User: How does this starting minibinder sit on its target, a Bacilli protein of the polyketide cyclase/dehydrase and lipid transport family?

Target: MKFSFELKTDATLEQVWGLYEDVNKWFSWESDLEDISLESEFKTGTHGTMKLVGRPQVTFVLESVTTNKEFTNKTIIPSIGEIYFSHEISKIDDKTLVKHSVEFVPLNRKAISEDLGLVSQVFSSVPKSVFSLLEVANG

Binder: MTEEEEEALEELGRLAFVLAGSSPEEAREKLERLREKYAGDPERQARIRKALEIFAEHGIGFHFDEEDFDEEPSDLEEVRELLLR

Folding the sequences together gives this model.
């Protein structure tokens, strides 16, 4: 079960990527971020922690990182499943397409309509985070 | 970004399932139906009105991928229509 939001911007791939690869800059665009850290460099396999207002601290792994193209972080919800947060950028004509996605993979079952509530709640902040990202990238 | 813009974008995020896979025209029509549905909720109407402005000004898209889903596509369309009714 995967929701995606996409938008085109005049910002360059490198301008957007610069805001992804430096997690200290995530405070400027990620909604309600209170704390973020990586155990190592911004690369595939690096573990990190993140704290959002009103939510418990979570751990994540950088499932994949491809410079100027995409990164995906994964959070495990014990007994429930996994959530993948994908961030994709590509060149479309003279603009950059930015696509953020939330994927829920339930543990040992397929997704059902009852899972829409969880995924929709997690996804609800994605459009404003993308707009904030683009405001910072263009500014 | 203004607080009004932020609230409108959060509303669009909550409506992602309803808006997913719609053409720009179809998405606009769905947002107008929701604005009418919430006639008794002026704060939500204002958020949807601002969301329409953002949608019209920007090239935005929502996608929903039902891969590995255990329910029929027609059941999802029933849920989507109930949310619009």
């Amino acid at each position: 079960m995967k929701f995606s939001f996409e938008l085109k911007t005049d910002a360059t791939l490198e301008q957007v990527w610069g805001l992804y690869e430096d997690v200290n800059k995530w405070f400027s665009w990620e909604s309600d971020l209170e704390d973020i850290s990586l155990e190592s460099e911004f690369k595939t396999g690096t573990h990190g922690t993140m704290k959002l207002v009103g939510r418990p601290q979570v751990t994540f792994v950088l499932e994949s990182v491809t410079t100027n193209k995409e990164f995906t972080n994964k959070t495990i919800i014990p007994s429930i499943g996994e959530i993948y947060f994908s961030h994709e950028i590509s060149k479309i004509d003279d603009k950059t397409l930015v696509k953020h996605s939330v994927e829920f993979v339930p543990l040992n079952r397929k997704a059902i309509s009852e899972d829409l509530g969880l995924v929709s709640q997690v996804f609800s902040s994605v459009p404003k985070s993308v707009f904030s990202l683009l405001e910072v990238a263009n500014g | 970004m203004t607080e009004e813009e932020e609230e409108a974008l959060e509303e669009l995020g909550r409506l992602a399932f309803v808006l997913a896979g719609s053409s720009p025209e179809e998405a606009r029509e769905k947002l107008e139906r929701l604005r009418e549905k919430y006639a008794g909720d002026p704060e939500r109407q204002a958020r949807i009105r601002k969301a329409l402005e953002i949608f019209a000004e920007h090239g935005i898209g929502f996608h929903f991928d039902e891969e590995d889903f255990d329910e029929e596509p027609s059941d999802l369309e029933e849920v989507r229509e109930l949310l619009l009714r």

Expert: The binder's strand at positions 61 to 65 pairs with target K2, S4 and E6. Its first helix lies against target F123, P127, K128 and F131, and a loop follows target K110 to S113. All structures and outcomes here are computed, not measured, and may be mistaken.

User: What comes of E to D at position 10, F to L at 17 and L to D at 76?

Expert: Binder E10 forms a salt bridge with target K128, F17 rests on target F3 and L116, and L76 grazes target S113. The variant ranks far worse, so the start remains the template, the design each round builds on. D10 and L17 keep their partners, while D76 has none; the contacts hardly explain so large a drop.

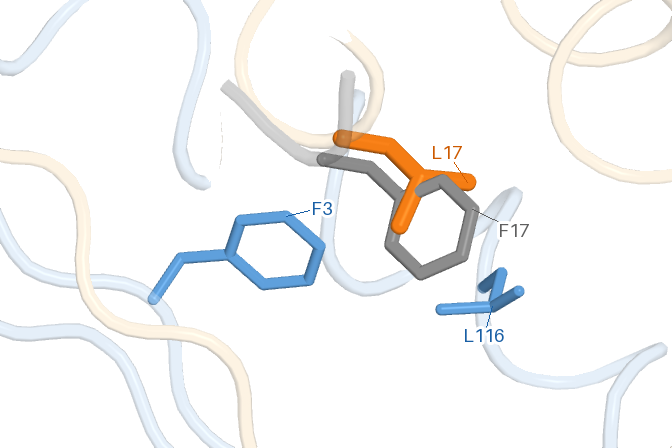
F to L at position 17 beside target F3 and L116, with the old side chain gray, the new orange and the target blue. In every panel, a dashed line is a polar contact in that particular model; a bond that most other predictions lack is treated as absent in the text.

User: And M to K at position 1, F to W at 64 and E to Y at 71?

Expert: Binder M1 touches target K128, F131, S132 and E135, F64 meets target M1, F3 and L116, and E71 hydrogen-bonds to target S113. This ranks worse. K1 retains only target E135, W64 loses target M1, and Y71 disengages, probably loosening both ends of the interface.

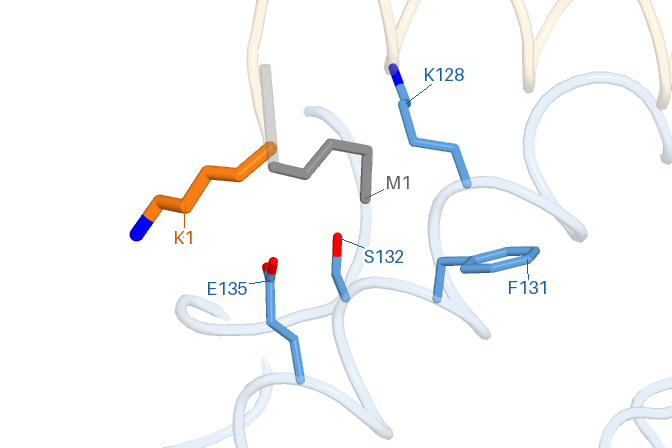
M to K at position 1, with target K128, F131, S132 and E135.

User: What about M to F at position 1, L to F at 9 and F to M at 64?

Expert: Binder M1 and L9 share target K128 and F131, L9 also reaches P127, and F64 spans target M1, F3 and L116. The result ranks far worse. F9 misses P127 and M64 keeps only F3, suggesting that shape matters alongside hydrophobicity.

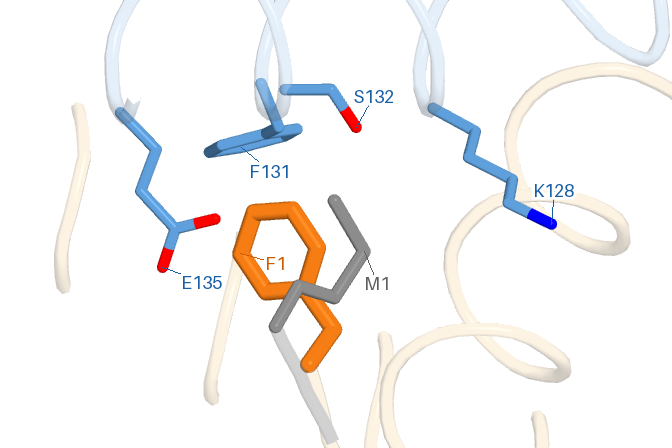
M to F at position 1, near target F131, S132 and E135.

User: How about R to E at position 14, F to P at 62 and D to E at 70?

Expert: R14 brushes target S124, F62 sits among target F5, F123 and P127, and D70 bonds to target A111 through the backbone. This round ranks far worse. P62 loses those partners, and backbone bonds to target E6 and A111 vanish. Proline, lacking both an aromatic ring and an amide hydrogen, plausibly disrupts packing and strand pairing.

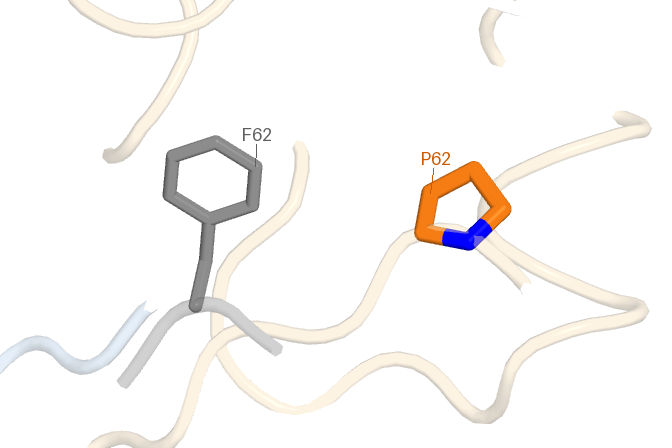
F to P at position 62, with the old binder laid onto the new pose.

User: Suppose we take L to D at position 9, I to Y at 54 and I to A at 60?

Expert: All three original residues touch target F131, and I60 also meets target F5 and L7. The design ranks far worse, with no reliable placement. Adding charge and reshaping this hydrophobic cluster probably breaks it up.

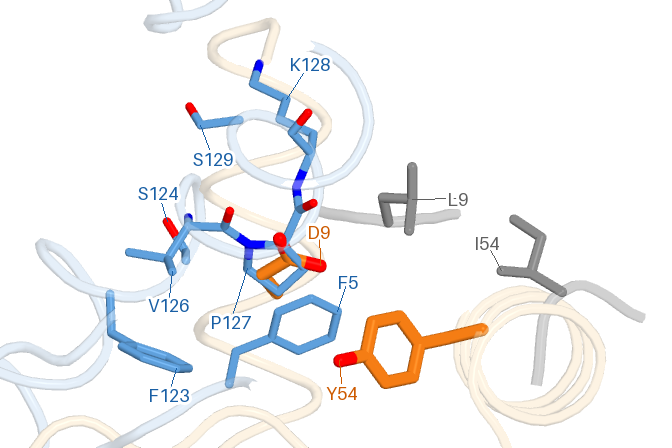
L to D at position 9 and I to Y at 54, overlaid on the earlier pose near target F5, P127 and K128.

User: And L to T at position 9, G to T at 13 and G to M at 59?

Expert: L9 covers target P127, K128 and F131, G13 skims target F123, S124 and P127, and G59 borders target L7. These mutations rank far worse and leave the pose uncertain. Threonine may be too short at 9 or too bulky at 13.

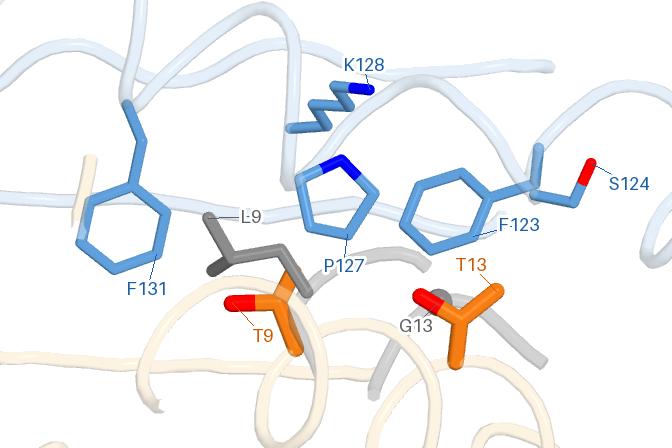
L to T at position 9 and G to T at 13, with target F123, P127 and F131.

User: What follows from G to Y at position 13, I to R at 60 and L to R at 84?

Expert: G13 lies close to target F123, I60 contacts target F5, L7 and F131, and L84 has no steady partner. The variant ranks far worse. No dependable pose emerges, perhaps because tyrosine crowds the target helix or arginine puts charge among hydrophobic residues.

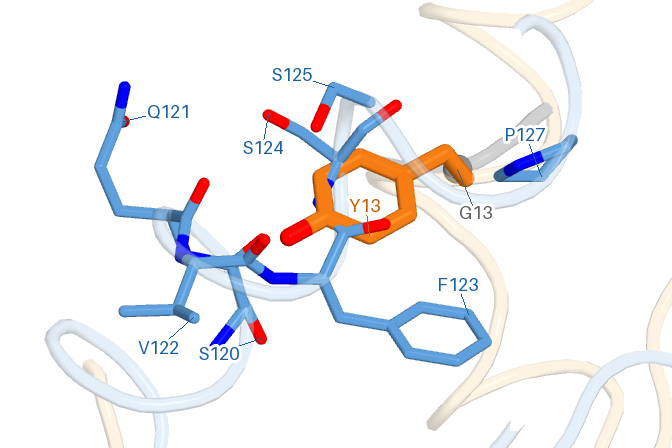
G to Y at position 13, overlaid on the earlier pose near target F123, S124 and P127.

User: What about R to F at position 14, I to M at 60 and G to R at 61?

Expert: R14 just reaches target S124, I60 touches target F5, L7 and F131, and G61 pairs with target E6. This ranks better and becomes the template. F14 settles against S124, M60 keeps F5 and F131, and R61 adds packing against E6 while preserving the backbone bond. The added packing may help, though no mutation can be credited alone.

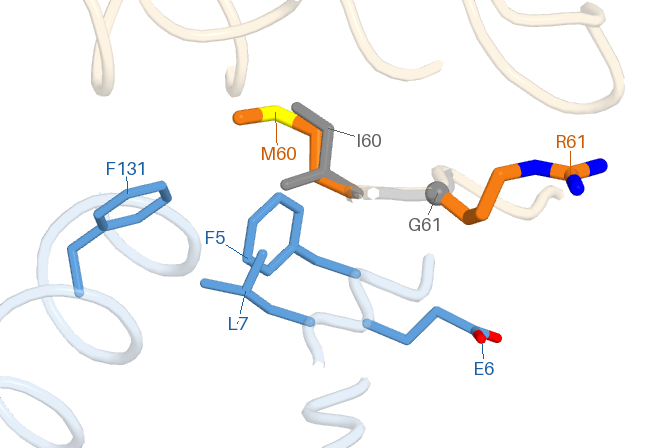
I to M at position 60 and G to R at 61, with target F5, E6, L7 and F131.

User: And F to V at position 14, F to W at 62 and D to W at 68?

Expert: F14 meets target S124, F62 contacts target F5, F123 and P127, and D68 bonds to target A111. The combination ranks far worse, and the pose shifts. W68 lies against target M1, A111 and I112, but V14 loses contact and W62 keeps only F5. Tryptophan may be too large at 62.

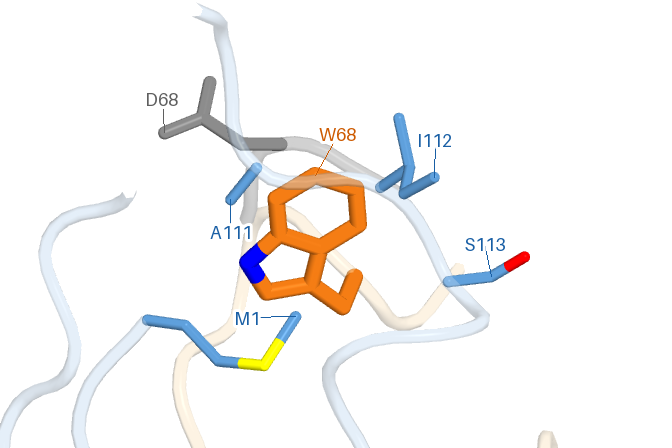
D to W at position 68 near target M1, A111 and I112, with the old binder laid onto the new pose.

User: How do F to E at position 14, I to E at 54 and V to F at 79 fare?

Expert: F14 leans on target S124 and I54 on target F131, while V79 grazes target S113 and L116. They rank far worse, without a trustworthy pose. A carboxylate beside F131 is one plausible cost.

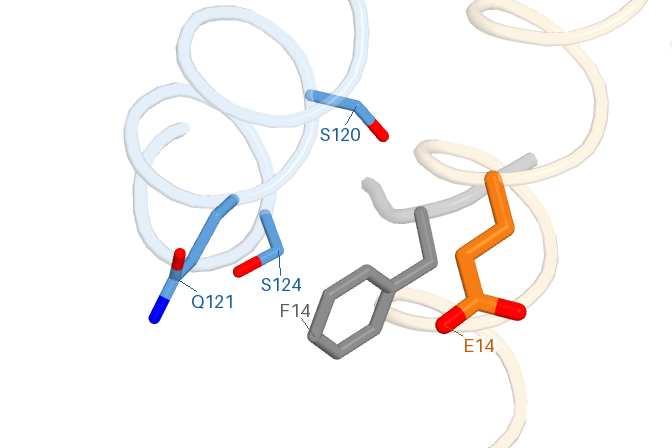
F to E at position 14, with target S120, Q121 and S124.

User: What of H to Q at position 58, F to Y at 62 and F to Y at 69?

Expert: H58 touches target F131, F62 target F5, F123 and P127, and F69 target M1 and A111 to S113. This ranks far worse. Those contacts survive and Y69 adds a hydrogen bond to S113, although binder F64 loses target L116. The contacts explain little; burying a hydroxyl at 62 may be costly.

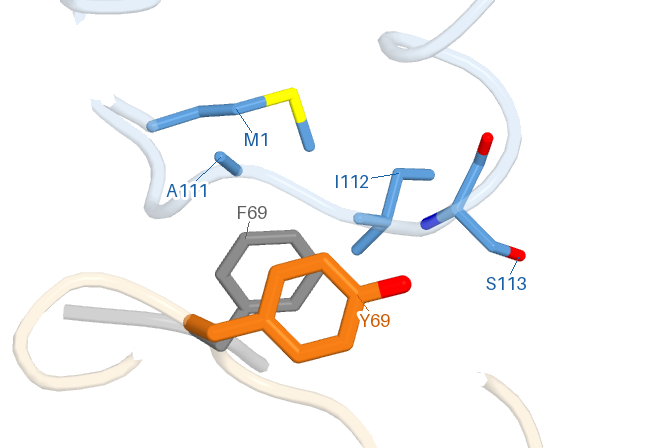
F to Y at position 69, with target M1, A111, I112 and S113.

User: And R to P at position 61, again with F to Y at 62 and 69?

Expert: R61 pairs with target E6, while F62 and F69 reach target F123 and I112 respectively. The design again ranks far worse. The tyrosines contact the target as in the previous round, but P61 loses the backbone bond. The shared tyrosines are suspects, though neither is tested alone.

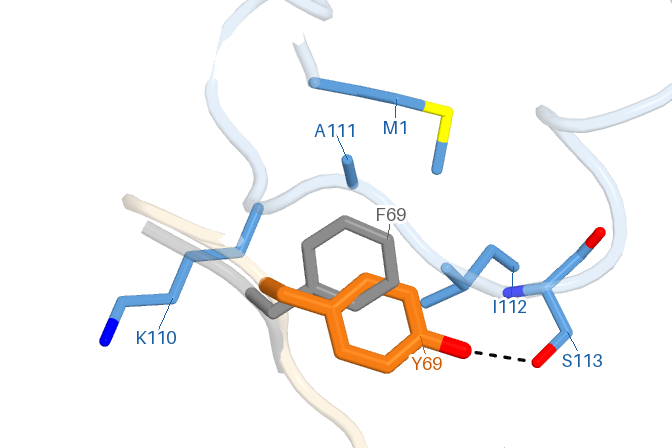
F to Y at position 69, beside target M1 and K110 to S113.

User: What happens with E to K at position 6, L to R at 52 and P to D at 73?

Expert: In the template, binder E6 only brushes target K128, and L52 and P73 have no steady partners. This ranks better, and all three carry forward. K6 lies against K128, while R52 stays unengaged. D73 takes over from binder E71, touching target I112 and hydrogen-bonding to target S113 through its backbone and side chain. Binder S74 also bonds to S113, so a better-seated loop may explain the gain.

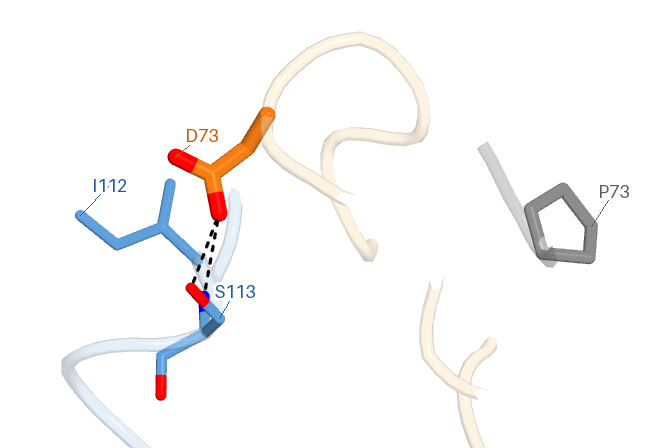
P to D at position 73 near target I112 and S113, with the old binder laid onto the new pose.

User: How about L to Q at position 9, E to R at 10 and E to G at 67?

Expert: L9 covers target P127, K128 and F131, E10 pairs its charge with K128, and E67 skims target M1. The variant ranks far worse and cannot be placed reliably. Likely costs are polarity at 9 and repulsion between R10 and target K128.

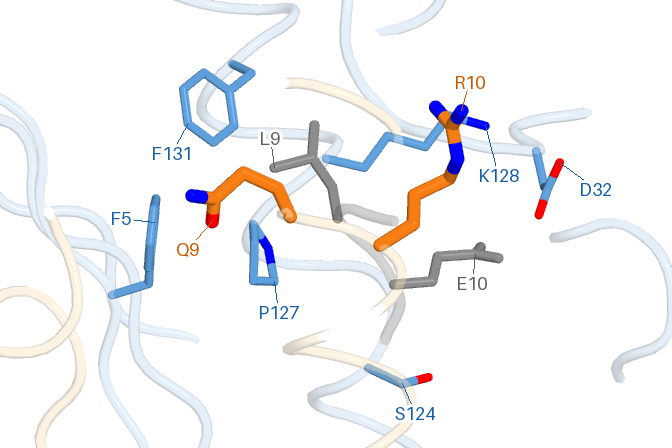
L to Q at position 9 and E to R at 10, with target D32, P127, K128 and F131.

User: And G to F at position 13, H to Q at 58 and S to T at 74?

Expert: G13 lightly touches the target helix around F123, H58 meets target F131, and S74 bonds to target S113. This round ranks far worse. The pose is uncertain, as in every round that enlarges position 13, hinting at little room there.

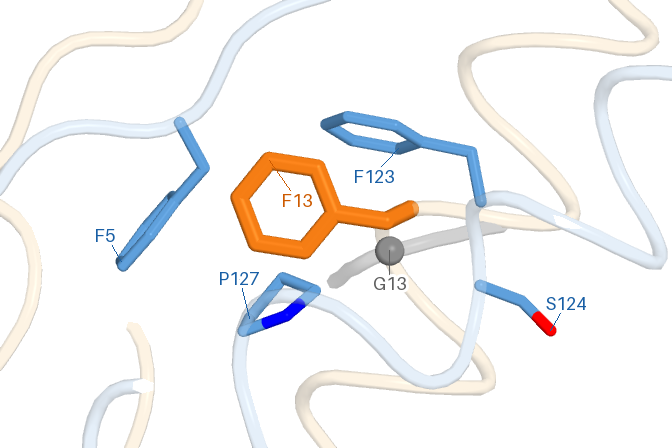
G to F at position 13, with target F5, F123, S124 and P127.

User: What about F to E at position 14, G to K at 59 and R to P at 61?

Expert: F14 now rests on target S120, G59 grazes target E6 and L7, and R61 pairs with that E6. The result ranks worse. P61 keeps a backbone bond this time and touches target F5, but E14 makes only faint contact, K59 has no steady partner, and binder M60 leaves target F5 and F131. Lost packing is the likely cost.

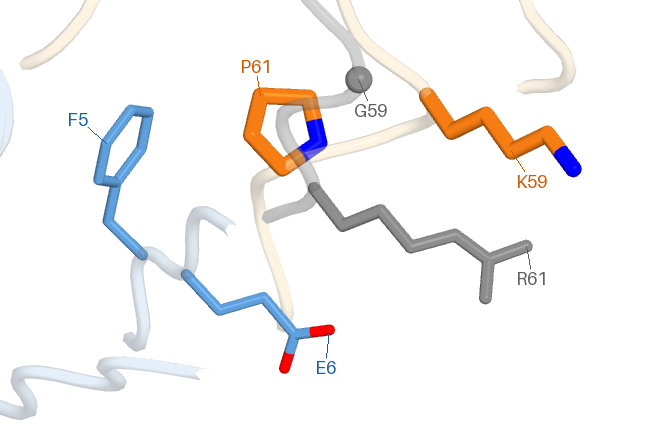
R to P at position 61 and G to K at 59, with target F5 and E6.

User: Which design comes out best?

Expert: The template from round 13 ranks far better than the start, with a confidently predicted interface. It carries K6, F14, R52, M60, R61 and D73.

Sequence: MTEEEKEALEELGFLAFVLAGSSPEEAREKLERLREKYAGDPERQARIRKAREIFAEHGMRFHFDEEDFDEEDSDLEEVRELLLR

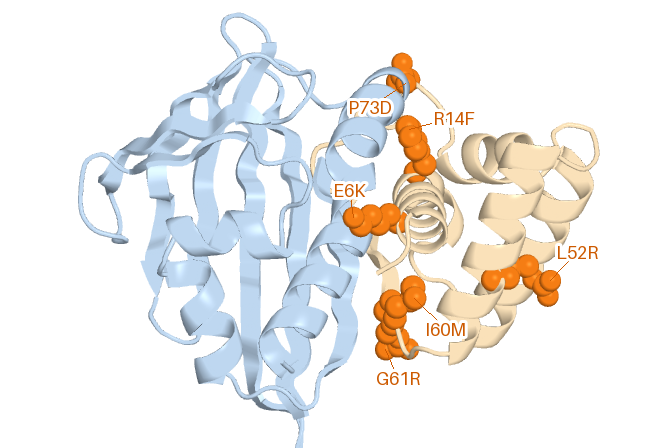
The final complex, with the target pale blue, the binder pale orange and side chains changed from the start as orange spheres.

User: What does this target want from a binder?

Expert: Mutations come in groups here, so individual preferences are inferences. The predictions favor hydrophobic binder residues L9, I54 and M60 around target F131, a paired strand at 61 to 65, and phenylalanines at 14, 17, 62, 64 and 69. They also favor an acidic residue at 10 facing target K128, and short hydrogen-bonding side chains at 73 and 74 beside target S113. They disfavor bulk at 13, polar residues at 9, charge at 54 or 60, proline in the strand, and tyrosine or tryptophan at 62.